Reshaping a nanobody against Coenzyme PQQ synthesis D

A glycine sits in one helix of Coenzyme PQQ synthesis D from Thermoanaerobacterium, a residue with no side chain among bulky, oily neighbours. That patch and an adjoining strand form the site for our binder, a nanobody. Nothing here was measured: the structures and outcomes all come from a predictive model.

Target: MRYKKNNYVFIRKENDEEYLLYNSKKNETLLMNDIGYIIFEFAIKYENLDDIIYNVCKFTGDDIDSAKYTIKNFIDELIDKEIIIKVEKYE

Starting nanobody: EVQLVESGGGLVQTGDSLRLSCAASGSISRKGTTAWFRQAPGKQRELVARVFSDFLWEYADFAKVRFTISRDTAKQTVYLQMSSLRPEDTAVYYCAVDVDKKTYWGQGTQVTVSS

The predicted pose of the binder on its target:
């Protein structure tokens, strides 16, 4: 399963710990922390959920079994907020 | 079912700080939305801040600099730290929790900021 950033979403780093997200379609401004940004970046980088989870945990040092549902749930939240969009393979 | 009780309000002076607490009797989901709203006399209730998850939040424009929302799901508590309080911050402050597409509201705590 592959994701891409919604073209209507603009992301700006505000400081070392915070990112501002603006969804121009919804006129909605959100804040995301540094770990959330890593999950977002890896979600659009890797081709499947297992690789996303593995690489996030490698970066953060978290145990996979402890963190996998937290990571998956946040990816689902990114989809629900229209920050990322599912992409078919060959698309 | 979730029941919410706010505390920490009171009468303070311009420039003071307050921390509001919201104790929940039910489980606050790490994924669920938690928020603070406020309502001044004669005005509609307005969002102050919302936490969507451990990673994602929002603030109203008036709150961005002066207020901080936080959530401690281990303690079943939501906080609003308010600093540099102004008379226009005078309102009843409510916490809200969204569980299974149902929003639960507290009874509110009064914050009054004198000149």
């Amino acid at each position: 399963m592959r994701y891409k950033k919604n073209n209507y979403v603009f992301i700006r780093k505000e400081n070392d710990e915070e990112y501002l997200l603006y969804n121009s379609k919804k006129n909605e401004t959100l804040l995301m922390n540094d770990i959330g940004y890593i999950i977002f970046e890896f979600a659009i980088k890797y081709e499947n959920l297992d690789d996303i989870i593995y690489n996030v945990c490698k970066f953060t040092g978290d145990d996979i079994d402890s963190a996998k549902y937290t990571i998956k749930n946040f990816i689902d939240e990114l989809i629900d907020k229209e920050i990322i969009i599912k992409v078919e393979k060959y698309e | 079912e979730v029941q919410l009780v706010e505390s920490g309000g009171g009468l303070v002076q311009t420039g003071d700080s307050l921390r509001l607490s919201c104790a929940a009797s039910g489980s606050i989901s790490r994924k669920g939305t938690t928020a603070w709203f406020r309502q001044a006399p004669g005005k509609q209730r307005e969002l102050v801040a919302r936490v969507f998850s451990d990673f994602l939040w929002e603030y109203a424009d008036f709150a961005k600099v002066r207020f901080t929302i936080s959530r401690d799901t281990a303690k079943q508590t939501v906080y609003l730290q308010m600093s540099s309080l102004r008379p226009e911050d005078t309102a009843v402050y409510y916490c809200a929790v969204d569980v299974d597409k149902k929003t639960y509201w507290g009874q509110g705590t009064q914050v009054t900021v004198s000149s």

Numbering runs sequentially along each chain, with no antibody scheme. The glycine is the target's G36, and the binder approaches it with CDR2. Mutations are always in the binder, and each mutant is compared with the template, the leading design at that point.

1. With S53R/E58V, the binder is predicted to hold the target far less firmly. In the template, CDR2's S53 hydrogen bonds to the target's E77, while E58 rests on the target's L30, close to the like-charged E28. Removing that repulsion sounds helpful, but the mutant has no reliable placement, so neither change can be judged alone.

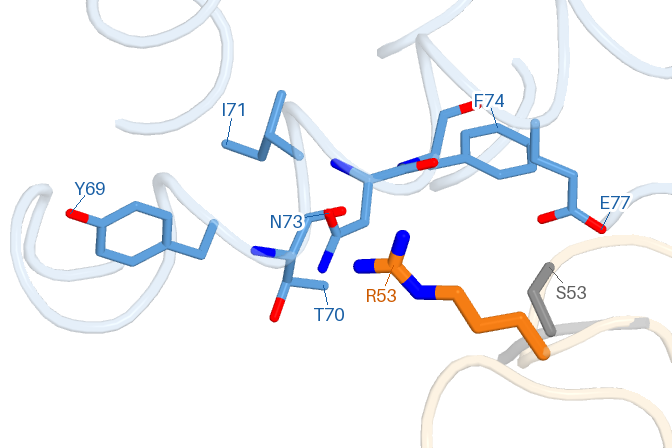
S53R overlaid on the template's pose near target T70, N73, F74 and E77, with the old side chain gray, the new one orange and target residues blue. Dashes in these pictures mark polar contacts in a single prediction; the text counts only contacts that most of the models share.

2. F52Y/F55Y/L56E appears, in the model, to impair binding severely, and the complex becomes uncertain. The template's F55 nestles among the target's N33, I35, G36, I39, T70 and F74, while F52 and L56 share the target's L30 and K81. Putting a hydroxyl at 55 and a charge at 56 may be costly in such oily surroundings.

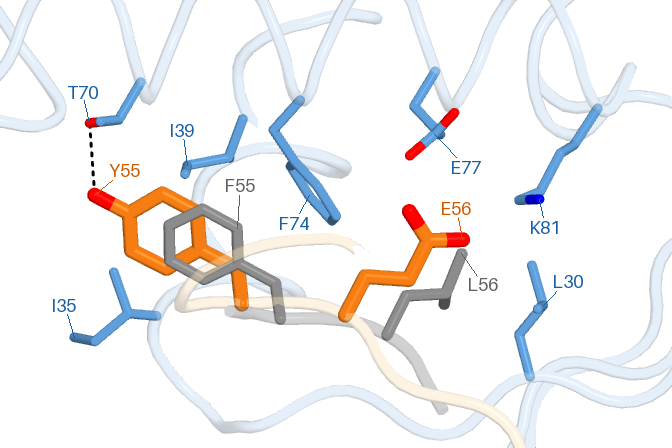
F55Y and L56E with target L30, I35, I39, F74 and E77.

3. In silico, the affinity of R30G/F55L/L56N falls far below the template's. R30, in CDR1, had no lasting contact to lose. The CDR2 mutations remove a ring and turn polar the leucine that lay against the target's L30 and M32. No trustworthy pose emerges, plausibly because too little hydrophobic surface remains.

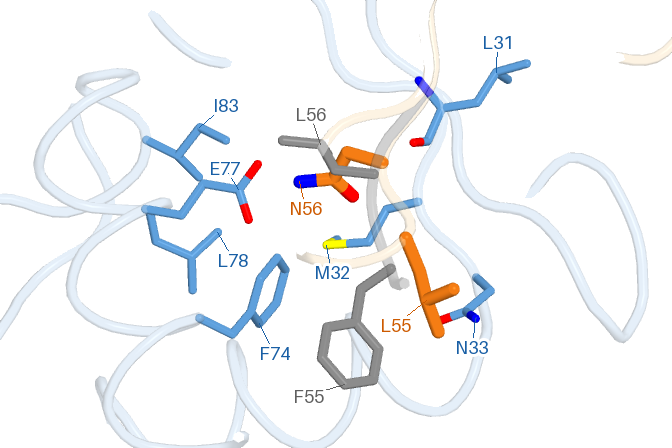
F55L and L56N overlaid on the template's pose near target M32, N33, F74 and E77.

4. It would seem that K31R/F52R leaves predicted affinity much lower, with no clear docking position. CDR1's K31 makes no consistent contact in this template. F52 leans on the target's L30 and K81, so arginine may both forfeit a useful ring and bring two positive charges together.

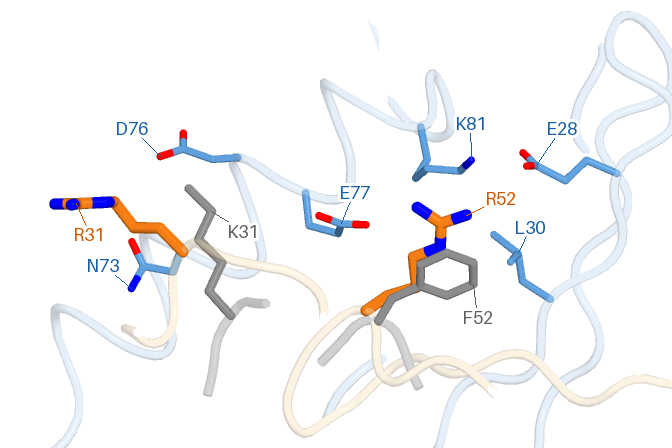
F52R and K31R with target L30, N73, E77 and K81.

5. The predicted binding outcome for R30F/F52Y/S53N, set against the template, is a gain. Y52 gives up the target's L30 but keeps its ring against K81 and adds a hydrogen bond to it. N53 trades the bond to the target's E77 for contact with F74, and the binder's L56 also leaves E77. F30 has no regular partner. The credit can't be divided, and all three mutations enter the template.

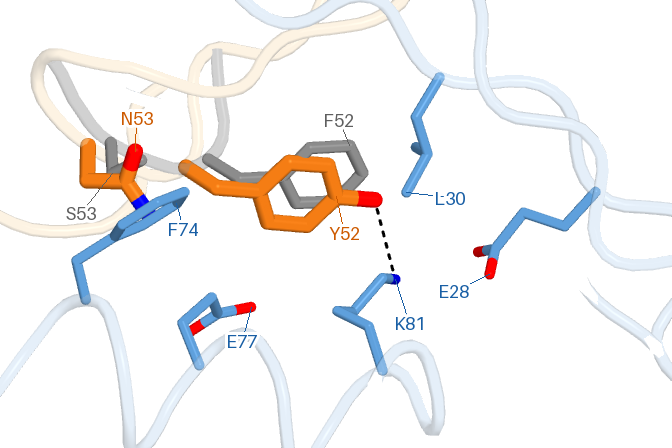
F52Y and S53N with target L30, F74, E77 and K81.

6. There is reason to expect that F55P/L56I/W57L makes binding much weaker. The template's F55 and W57 form backbone hydrogen bonds with the target's N33 and L31, much as neighbouring strands do, and W57's ring covers E18 and L31 through N33. Proline lacks a backbone NH, and leucine covers less than tryptophan, which may be why the model can't place this mutant.

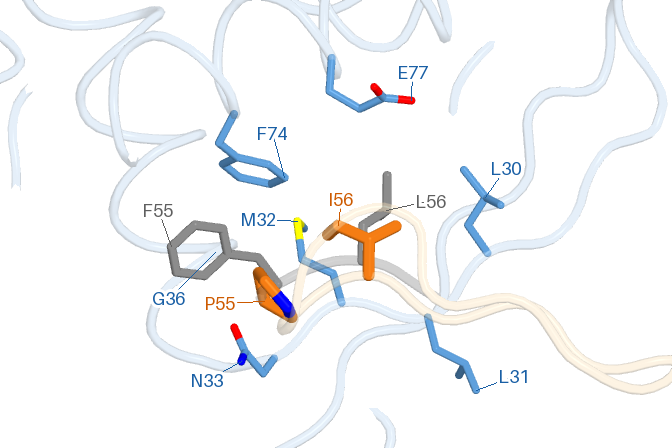
F55P and L56I overlaid on the template's pose near target L31, M32, N33 and F74.

7. With T33S/T34M/K101G, the modelled binder holds the target more firmly. None of these positions, two in CDR1 and one in CDR3, touches the target consistently before or after. Contacts don't explain the gain, though an effect on loop shape is possible. This mutant becomes the template.

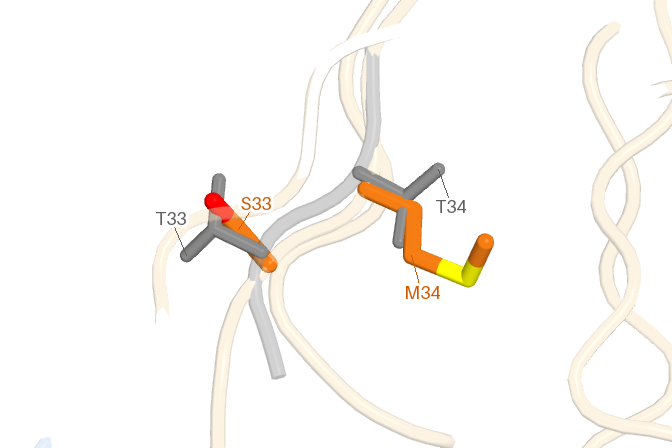
T33S and T34M, with no target residue near enough to draw.

8. Y52G/F55L/Y59E appears to impair predicted binding badly, leaving the pose unresolved. Three CDR2 rings go at once: Y52 from the target's K81, F55 from the patch around G36, and Y59 from L31. Glycine, leucine and glutamate probably can't replace those broad, flat surfaces.

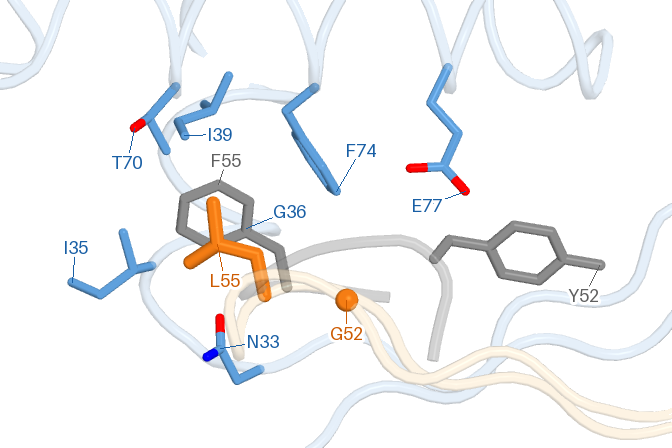
F55L and Y52G with target I35, G36, I39, F74 and E77.

9. The computed affinity of K31R/Y52N/F55K declines steeply relative to the template, and no dependable complex forms. K31, which now touches the target's N73, keeps its charge as arginine. The other changes are harsher: position 52 loses its ring beside the target's K81, and 55 offers a charge to a largely nonpolar patch.

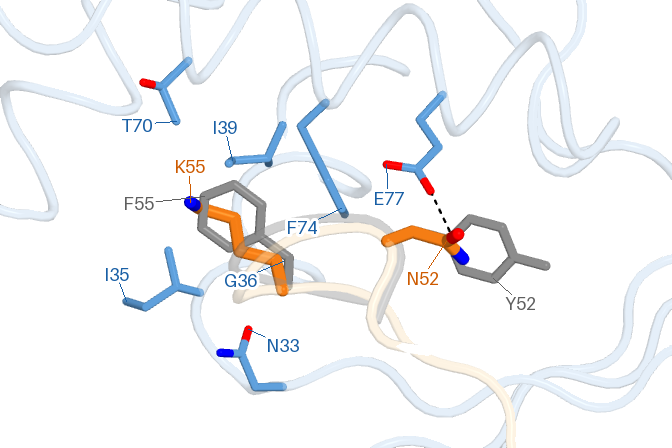
F55K and Y52N with target I35, G36, I39, F74 and E77.

10. It would seem that F55V/L56D/Y59L leaves modelled affinity lower. The binder docks differently, with V55 and L59 out of regular contact. D56 abandons the target's L30, M32 and F74 to touch and hydrogen bond with Y8. That new bond apparently doesn't make up for the hydrophobic contacts lost.

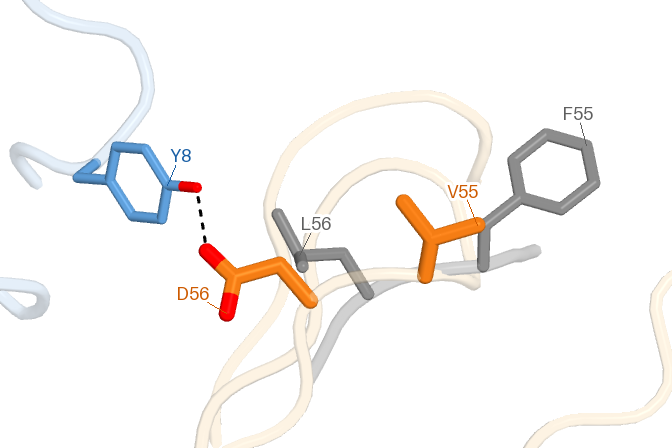
F55V and L56D with target Y8, the earlier binder superimposed on the mutant's pose.

11. For N53H/D54S/F55S, the predicted outcome against the template is a heavy loss. H53 keeps the target's F74, adds N73 and bonds to T70's backbone. S54 only grazes the target's N33, losing D54's hydrogen bond, and L56 slips off M32. S55 keeps the backbone bond to N33, adds another and still touches F74, but no longer reaches I35, G36, I39 or T70. Extra hydrogen bonds seem a poor substitute for filling that space.

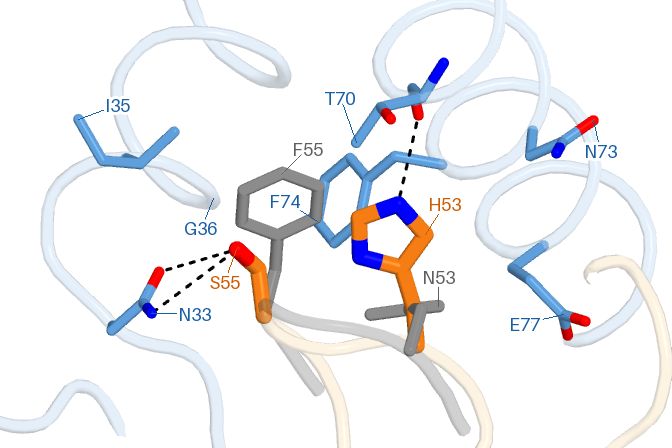
F55S and N53H with target N33, I35, G36, T70, N73 and F74.

12. There is reason to expect that Y52K/D54E/F55R makes binding far weaker. D54E only lengthens an acid that had a backbone hydrogen bond with the target's N33. The others replace rings with positive charges, beside the target's K81 and in its oily patch. Those are the likelier culprits, though there is no credible pose to inspect.

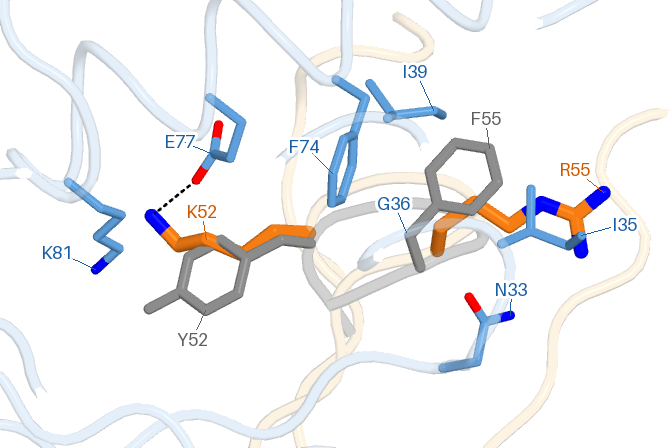
F55R and Y52K with target N33, I35, I39, F74 and K81.

13. With F55K/L56D/W57I, the binder is predicted to grip the target much less firmly. It shifts position, and D56 again finds the target's Y8. K55 and I57 make no lasting contacts, so the backbone pairing with N33 and L31 is gone too. This suggests that the original side chains help hold the backbone in register.

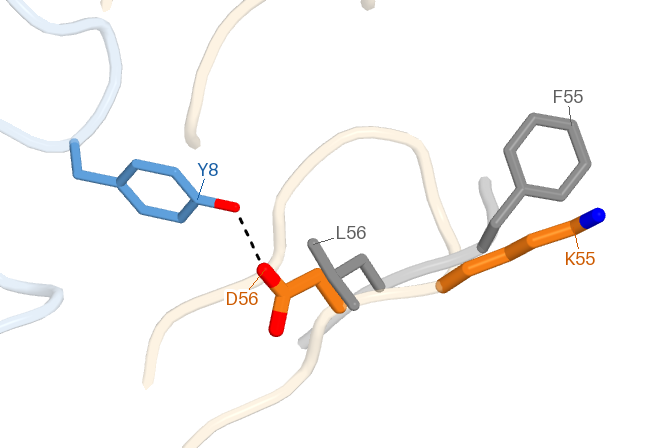
F55K and L56D with target Y8, the earlier binder superimposed on the mutant's pose.

14. D54E/V99Q appears to improve binding in the model, and both mutations join the template. E54 keeps the backbone hydrogen bond with the target's N33, while CDR3's Q99, like the valine before it, has no regular contact. Elsewhere, F30 meets the target's N73 and L56 reaches K81, as Y52 loses its hydrogen bond to K81. A subtle resettling may be responsible, but neither mutation is isolated.

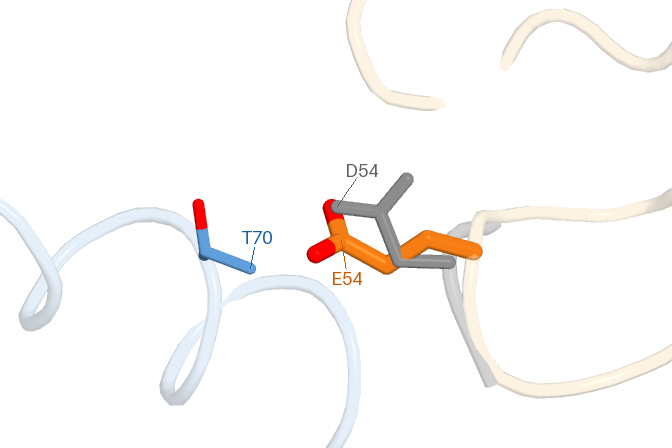
D54E with target T70.

15. In silico, affinity for F30L/Y52N drops well below the template's, a large decline. L30 of the binder loses F30's contact with the target's N73, and N52 merely brushes K81 and its neighbours. F55 loses its side contact with N33, and L56 moves from K81 to E77. A new hydrogen bond from N53 to E77 and a salt bridge from E58 to K81 don't compensate, hinting that the rings help seat the binder.

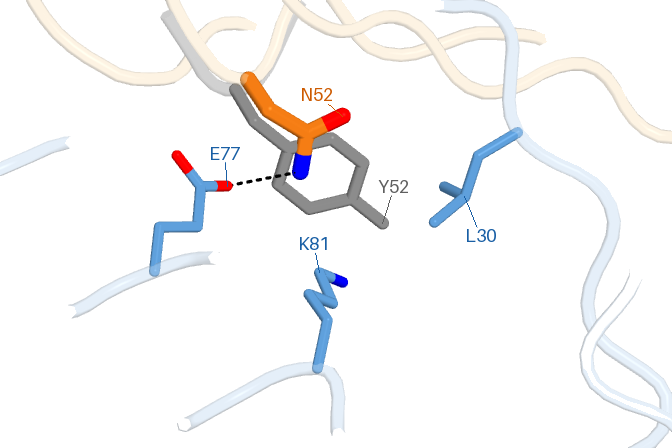
Y52N with target L30, E77 and K81.

16. It would seem that F30T/Y52W/L56Y leaves predicted affinity far lower, without a settled pose. T30 removes the ring beside the target's N73. Positions 52 and 56, which both touch the target's K81, grow together and may crowd each other, so being aromatic may not be enough.

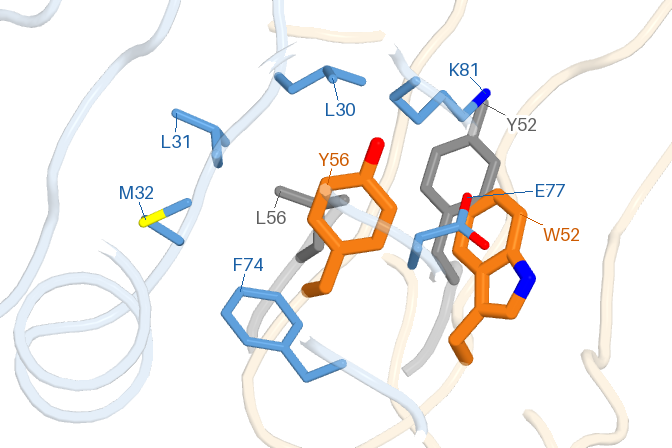
L56Y and Y52W with target L30, M32, F74 and K81.

17. The computed outcome for Y52P/L56I/Y59F, compared with the template, is a large loss. F59 keeps the ring that met the target's L31, but I56 moves a branch next to the backbone, and P52 removes the ring beside K81 while constraining the loop. A distorted CDR2 is plausible, though the pose is too uncertain to tell.

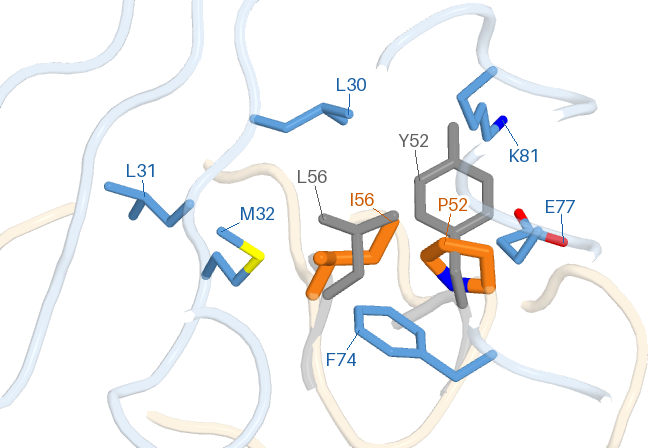
L56I and Y52P with target L30, M32, F74 and K81.

The best design is mutant 14, which carries R30F/T33S/T34M/F52Y/S53N/D54E/V99Q/K101G. It is predicted to bind far better than the start, with a confidently modelled interface.

Final nanobody: EVQLVESGGGLVQTGDSLRLSCAASGSISFKGSMAWFRQAPGKQRELVARVYNEFLWEYADFAKVRFTISRDTAKQTVYLQMSSLRPEDTAVYYCAVDQDGKTYWGQGTQVTVSS

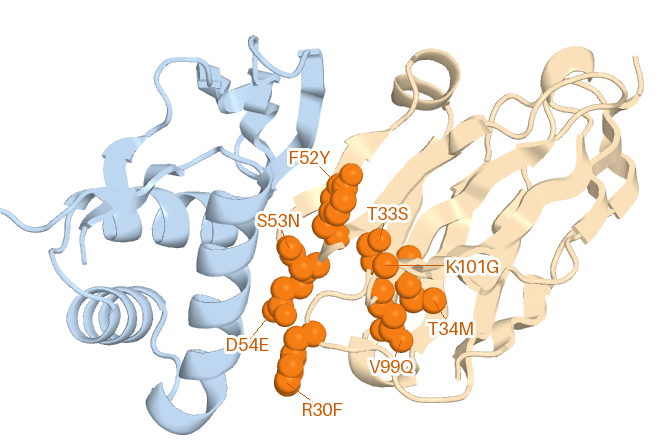
The final complex, with the target pale blue, the binder pale orange and side chains that differ from the start as orange spheres.

So what does this target want? The predictions favor a CDR2 that pairs its backbone with the target's L31 and N33 and covers the nearby hydrophobic surface. That means phenylalanine at 55 over G36, leucine at 56 against L30, M32 and F74, tryptophan at 57 along the strand, and tyrosine at 59 on L31. Position 52 suits tyrosine or phenylalanine beside K81.

Around this core, the favored design has the binder's N53 against the target's F74, E54 bonded to N33, F30 on N73 and K31 in a salt bridge with D80. The binder's E58 still sits near the target's E28, a repulsion whose removal was never tested alone.

The predictions argue against small, polar or charged residues at 55 and 56, against losing the ring at 52, and against trading hydrophobic contact for extra hydrogen bonds. Every mutant that altered 55, 56 or 57 fared worse, even with conservative substitutions. Since mutations always came in groups, these lessons are firmer for the loop as a whole than for any single residue.